# An antibody Fv against a Lactobacillus HTH protein

The target was an HTH cro/C1-type domain-containing protein from Lactobacillus.

Target sequence: MTVMTIGEALKETRKNLGLSQTEMAYPILTKSYYSKIERGIHEINASDLIKILEMHDVDISKFLVKCGLRIIELIKNIGESS

Starting Fv, numbered sequentially along each chain: VH: QVQLVQSGAEVKKPGSSVKVSCKASGGTSRVNVISWVRQAPGQGLEWMGWILIRGGITNYAQKFQGRVIITADESSNTAYMELNSLKSEDTAVYYCAKYVFKAGPNDDEPDKIEENIWGQGTMVTVSS VL: DIVLTQTPLSLPVSLGDQASISCRSSQSLVDSDGDIELHWYLQKPGQSPKLLIYKVSNRASGVPDRFSGSGSGTDFTLKISRVEAEDLGVYFCSQITKHPTETFGAGTKLELK

This is the structural model for those sequences.
Amino acid sequence: MTVMTIGEALKETRKNLGLSQTEMAYPILTKSYYSKIERGIHEINASDLIKILEMHDVDISKFLVKCGLRIIELIKNIGESS
Amino acid sequence: QVQLVQSGAEVKKPGSSVKVSCKASGGTSRVNVISWVRQAPGQGLEWMGWILIRGGITNYAQKFQGRVIITADESSNTAYMELNSLKSEDTAVYYCAKYVFKAGPNDDEPDKIEENIWGQGTMVTVSS
Amino acid sequence: DIVLTQTPLSLPVSLGDQASISCRSSQSLVDSDGDIELHWYLQKPGQSPKLLIYKVSNRASGVPDRFSGSGSGTDFTLKISRVEAEDLGVYFCSQITKHPTETFGAGTKLELK
Repeated sequence: MTVMTIGEALKETRKNLGLSQTEMAYPILTKSYYSKIERGIHEINASDLIKILEMHDVDISKFLVKCGLRIIELIKNIGESS
Repeated sequence: QVQLVQSGAEVKKPGSSVKVSCKASGGTSRVNVISWVRQAPGQGLEWMGWILIRGGITNYAQKFQGRVIITADESSNTAYMELNSLKSEDTAVYYCAKYVFKAGPNDDEPDKIEENIWGQGTMVTVSS
Repeated sequence: DIVLTQTPLSLPVSLGDQASISCRSSQSLVDSDGDIELHWYLQKPGQSPKLLIYKVSNRASGVPDRFSGSGSGTDFTLKISRVEAEDLGVYFCSQITKHPTETFGAGTKLELK
């Protein structure tokens, strides 16, 4: 099993849903900013990631498994963003 | 052809609340977001917040946090903006607005703004 | 918070003149993504605002090519090559953050001498 970056996992998830980048992220993030997250140029904070995934009914735990991430790492990022 | 139609003018007393409606006709999409912007007489534009009609997700300007409540009724494609604890300084025309996007051919190309649509405005006058 | 400063606040012109309106941002807008969310609107008397230029230089649908936008970083300009009567009104710049929040400049009134 190959571990994906968060940006790669977001892109795969979006393509599987048949969504444009605007449909995936707007209005949580502008398309311009989101596009750079998929390309690995920008990091996404935990709050924005959770909102985008929930907006499209994506299972957050399953998403994190693709990235080799655990829920504890997401919780740490929420604390740092506040 | 998308249109935004707002409720009529209102006269309010200080301390009361106002609720303005904005009905979107035409076009439904996953990205149906209504923004609220106000303009005091002779003044500039001031963004208040937005709502994603599908699901009711909101974002408020910090200035209005705690006084503004933006809601939506998805079945009627209508957004509402409620402003509480009105003051004379809240006298303004309140607009709803939205963007209509057209996706670019590639992820690397920017989306075009196909349309930017504004409601006709709702005058809210706060006076004793 | 990002502050947009427009100059001049009032721009008297004669029809056929070239007009130039400045919008300066308190912070660099390029840093957010290299795709600058700086927009221009025209509000004619008694009307709602209307989008003219989005993302610095892209004309909205139906906007004549006498309107052009340019700039980067903190300094942005809207130009009208030959002012027509229908161009009179108040021009606003705006910027949109990544979580789209929006701020507006105070406006520039384009009016006849």

All structures and binding changes described here were predicted by computer, and none was measured experimentally.

## The contacts around target Y26 and P27

The first mutant, heavy N116S/light P100N, was a better predicted binder than the starting design. Heavy 116 had no stable contact in either form. In CDR-L3, light P100 had rested against target Y26, P27 and L29. Asparagine gave up L29 but hydrogen-bonded to the P27 backbone, which proline's side chain cannot do. That bond plausibly helped, although the substitutions were not separated. Both were carried forward, making this mutant the reference for comparison.

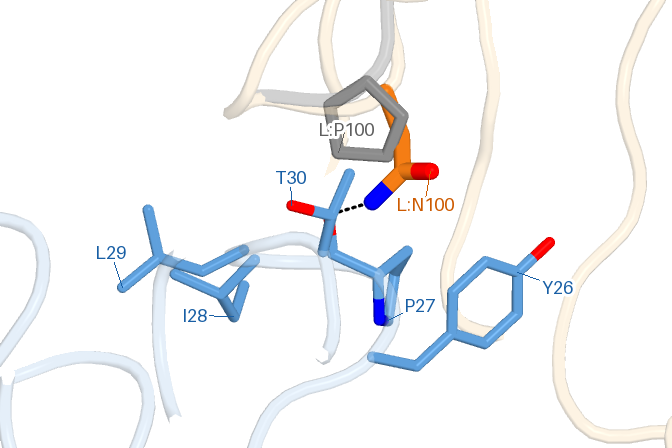
Light P100N beside target Y26 and P27 to T30, with the old side chain gray, the new one orange and target residues blue. The close-ups each come from a single predicted structure, whose polar contacts are dashed; only those that persist from model to model count as bonds in the text.

With heavy V33L/F101M, computed binding went down sharply. Leucine in CDR-H1 touched target Y26 and P27 as valine had, while methionine in CDR-H3 kept phenylalanine's contact with Y26 but lost T22. Heavy D111 gained a salt bridge to target K31, but heavy R54 lost one to target D57, and heavy I57 left target I28. The longer leucine may have nudged the neighboring CDR-H2, though this pair could not show that.

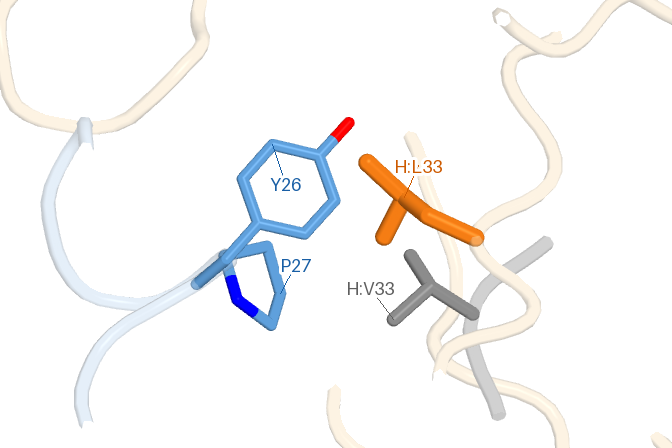
Heavy V33L next to target Y26 and P27.

Heavy A103G left predicted binding essentially unchanged. Alanine had only grazed target S20, and glycine made no lasting contact, so the methyl group apparently contributed little. The reference stayed.

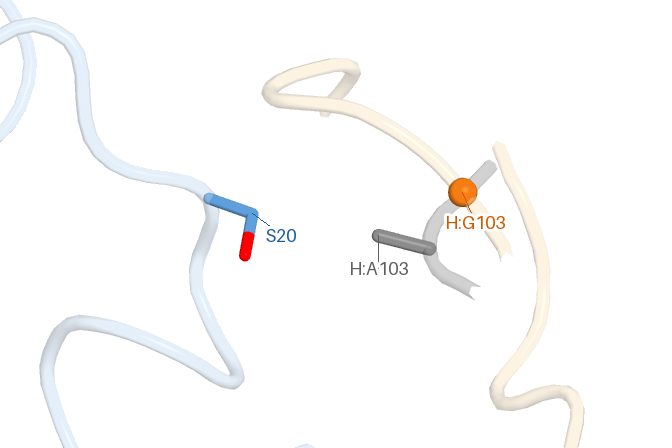
Heavy A103G near target S20.

## The light-chain loops and their heavy-chain neighbors

Light D33E/N100K was a much poorer predicted binder. In CDR-L1, light D33 had formed salt bridges with target K36 and R39. The longer glutamate kept K36 and reached target S32, Y33 and H42, but lost R39. Lysine at light 100 lay against target P27 and I28 without the backbone hydrogen bond. The whole pose shifted, and light D31 lost its salt bridge to target K36. Preserving a charge did not preserve the network, though either substitution could have disturbed it.

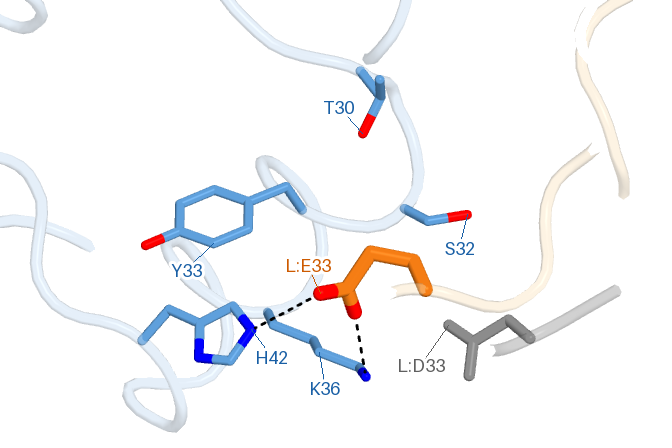
Light D33E with target T30, S32, Y33, K36 and H42, the old binder overlaid on the new pose.

Computed binding also fell steeply for light A60L/N100P. Light 60, in CDR-L2, made no steady contact before or after. The restored proline touched target Y26, P27, L29 and T30, yet could not hydrogen-bond to the P27 backbone. Together with the first mutant, this suggested that the bond mattered more than broader packing, although an indirect effect of leucine remained possible.

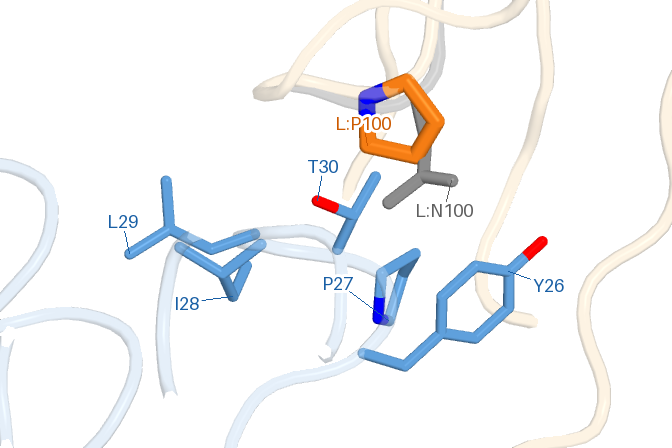
Light N100P beside target Y26, P27, I28, L29 and T30.

Heavy V33H/light D33L gave a far poorer predicted binder. Histidine retained valine's contacts with target Y26 and P27. Leucine lay against target K36 and I41 but, being uncharged, forfeited the salt bridges to K36 and R39. Lost charge pairing was one reasonable explanation, and a bulkier, more polar residue at heavy 33 was another.

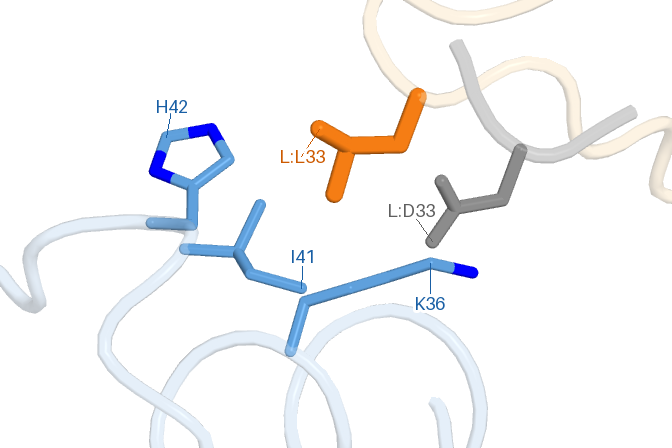
Light D33L near target K36, I41 and H42, the old binder superimposed on the new pose.

## CDR-H1, CDR-L1 and the target's T30 to K36 stretch

For heavy V31I/light E37Y, computed binding went up. Heavy V31 had no steady contact in the reference, whereas isoleucine, one carbon larger, reached target E23 and Y26. Light E37 had only brushed target T30. Tyrosine settled against T30 and S32 and hydrogen-bonded to the S32 backbone, using both its ring and its polar tip. Heavy R30 also gained a hydrogen bond to target H56. Either substitution could have helped, and both entered the new reference.

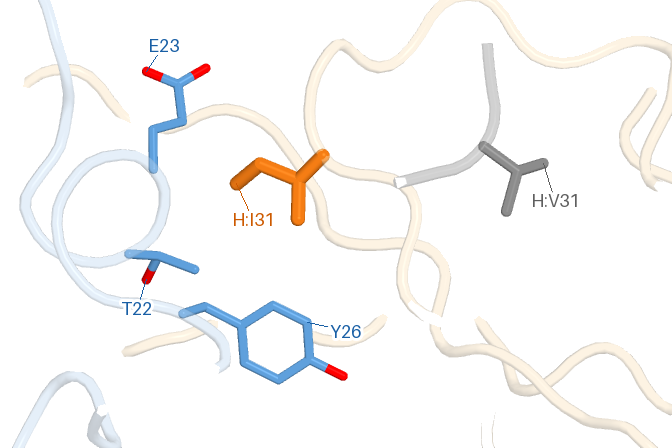
Heavy V31I with target T22, E23 and Y26, the old binder overlaid on the new pose.

Light D33F/K98F lowered computed binding greatly. Light D33 only skimmed target K36 and R39 in this reference, and phenylalanine lay against target Y33, K36 and H42. Light K98 had touched and hydrogen-bonded to target Y33 and made a backbone-to-backbone bond with T30. Its replacement merely rested on T30. The added nonpolar surface seemingly did not make up for the lost polar interactions.

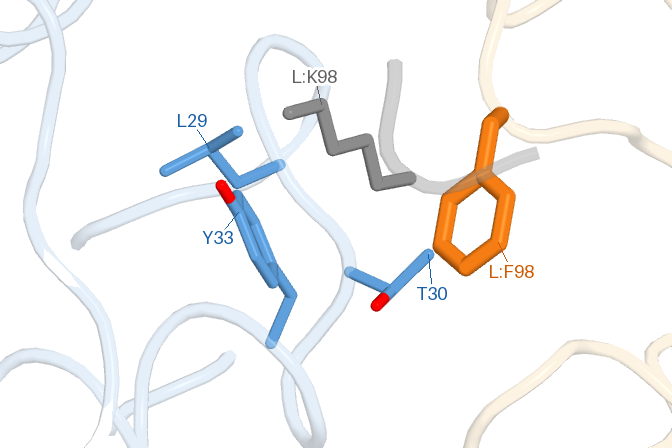
Light K98F beside target L29, T30 and Y33.

## CDR-H3 and CDR-L3

Heavy F101P/D111L was a far poorer predicted binder. Proline kept target T22 but lost the contact phenylalanine had made with Y26. Leucine also touched T22, without aspartate's hydrogen bond to it or its contact with target K31. Those losses could explain the drop, as could proline's constraint on the loop backbone.

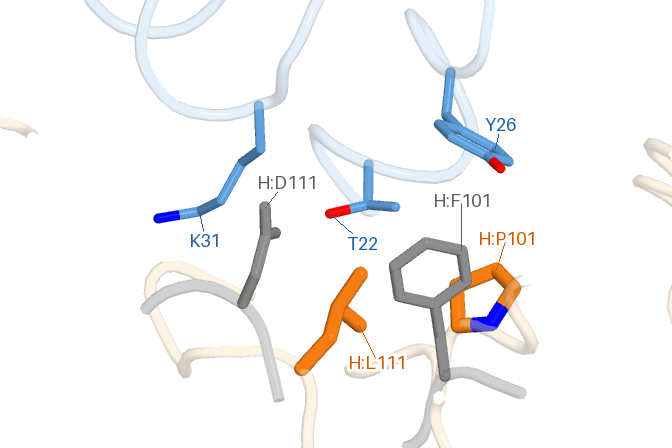
Heavy F101P and D111L with target T22, Y26 and K31.

Heavy A103P made no appreciable difference to predicted binding and was not kept. Neither residue held a contact with the target. Since both flexible glycine and rigid proline were tolerated, this position appeared undemanding.

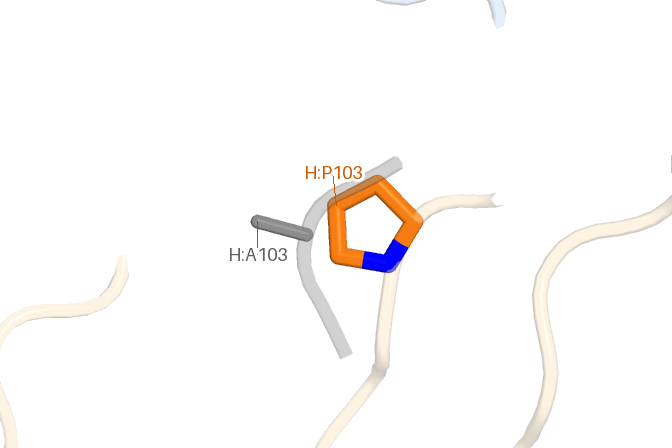
Heavy A103P, with no target residue close enough to draw.

Computed binding dropped heavily with light K98Y/N100S. Tyrosine touched target T30 but lost lysine's hydrogen bonds to T30 and Y33. The short serine made no stable contact, giving up target Y26, P27 and the backbone bond. CDR-L3 thus lost its hold at both positions, and neither substitution could be blamed alone.

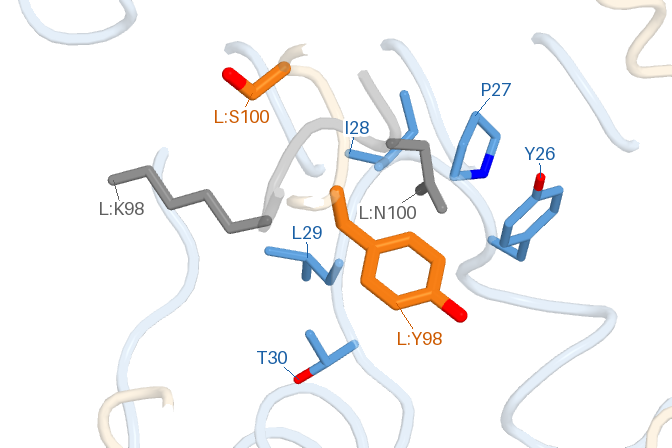
Light K98Y and N100S with target Y26 and P27 to T30, the old binder superimposed on the new pose.

Heavy F101M by itself was about as good a predicted binder as the reference, which was retained. Methionine kept target Y26 and lost T22, while heavy D111 moved against T22 and formed a salt bridge with target K31. An aromatic ring thus seemed unnecessary here. This pointed to V33L as the likelier problem in the earlier pair, although the reference had since changed.

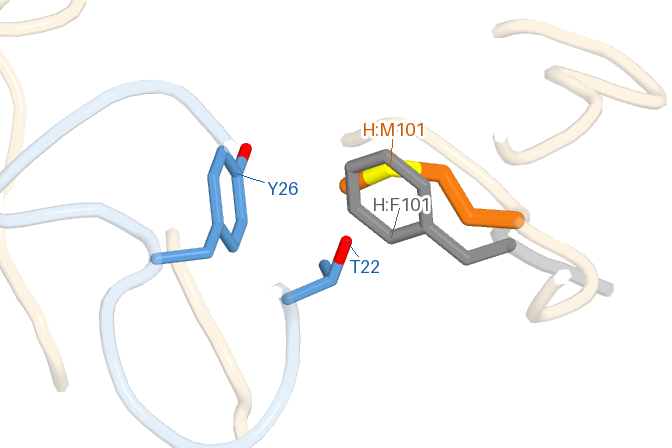
Heavy F101M beside target T22 and Y26.

Predicted binding held level for heavy Y99W/light K98Y, so neither substitution was adopted. Heavy 99 only grazed target Y26 in both forms. This time light Y98 kept the backbone bond with target T30 and lay against L29 and Y33, though without the hydrogen bond to Y33. Lysine's charge therefore looked dispensable, casting more suspicion on N100S in the earlier pair.

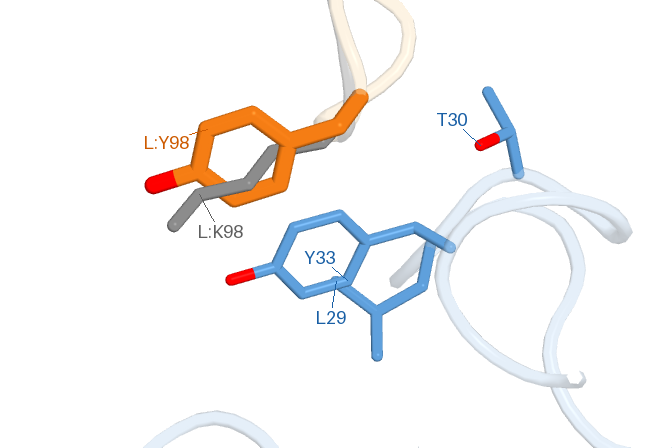
Light K98Y next to target L29, T30 and Y33.

Heavy V33I/D111E sent computed binding far down. Isoleucine still touched target Y26 and P27, and glutamate still hydrogen-bonded to target T22 and touched K31. Each side chain grew by one carbon, but the unchanged contacts did not explain the result.

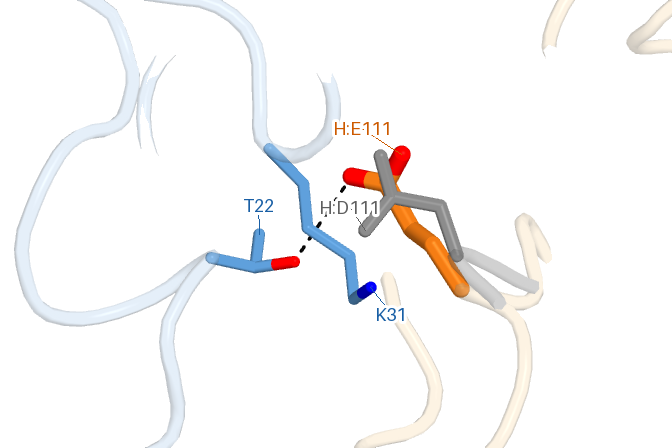
Heavy D111E with target T22 and K31.

Light T97D was a better predicted binder and became the reference. Both threonine and aspartate made only glancing contact with target T30. Elsewhere, light D31 gained a hydrogen bond to target S32, and heavy I31 lost target E23. The benefit may have been indirect, through loop positioning or attraction to nearby target lysines, but the contacts did not settle this.

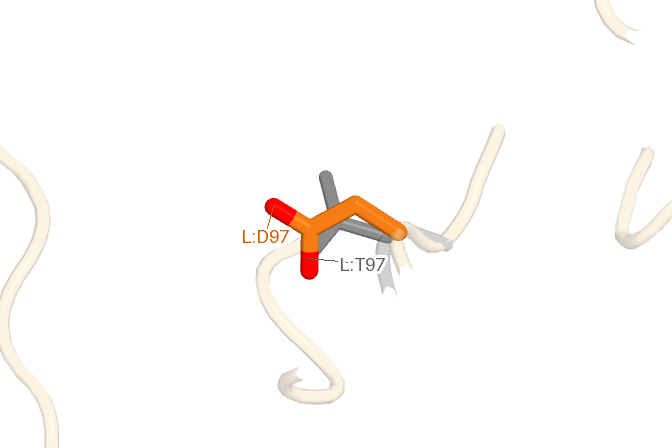
Light T97D, with no target residue near enough to be shown.

## The whole interface

That last mutant was the best overall and a far better predicted binder than the start, with a confidently modelled interface. It carried heavy V31I/N116S and light E37Y/T97D/P100N.

Final sequence: VH: QVQLVQSGAEVKKPGSSVKVSCKASGGTSRINVISWVRQAPGQGLEWMGWILIRGGITNYAQKFQGRVIITADESSNTAYMELNSLKSEDTAVYYCAKYVFKAGPNDDEPDKIEESIWGQGTMVTVSS VL: DIVLTQTPLSLPVSLGDQASISCRSSQSLVDSDGDIYLHWYLQKPGQSPKLLIYKVSNRASGVPDRFSGSGSGTDFTLKISRVEAEDLGVYFCSQIDKHNTETFGAGTKLELK

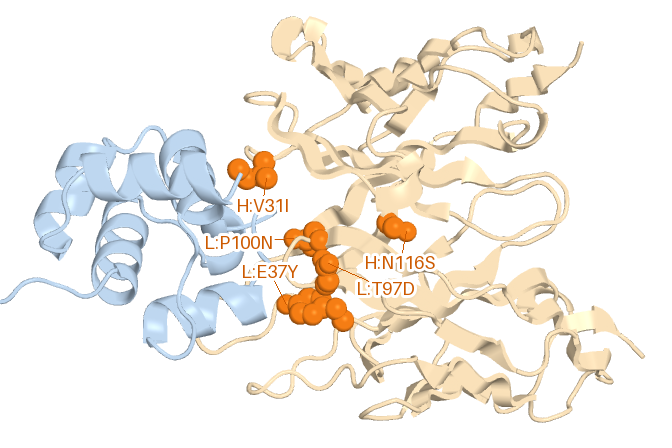
The final complex, with the target pale blue, the binder pale orange and side chains that differ from the start as orange spheres.

The predictions favored nonpolar cover for target Y26 and P27, supplied by heavy I31, V33, W50, L52 and F101, with methionine tolerated at 101. They also favored side chains that both packed and hydrogen-bonded to the target backbone: light N100 at P27 and light Y37 at S32. Light 98 appeared to need its backbone bond with target T30 more than its charge.

Acidic residues met the target's basic patches. Light D31 and D33 paired with target K36 and R39, heavy D107 paired with target K11, R14 and K15, and heavy D111 lay between target T22 and K31. Aspartate was also favored at light 97, without a clear direct partner. Heavy R30 and R54 bound around target M55 to D57, but they, like heavy W50, L52 and D107, were never varied.

The predictions argued against enlarging heavy V33 or replacing heavy D111, light D33 or light N100, even conservatively. Every such mutant was a much poorer predicted binder, though each carried two substitutions, leaving individual blame uncertain.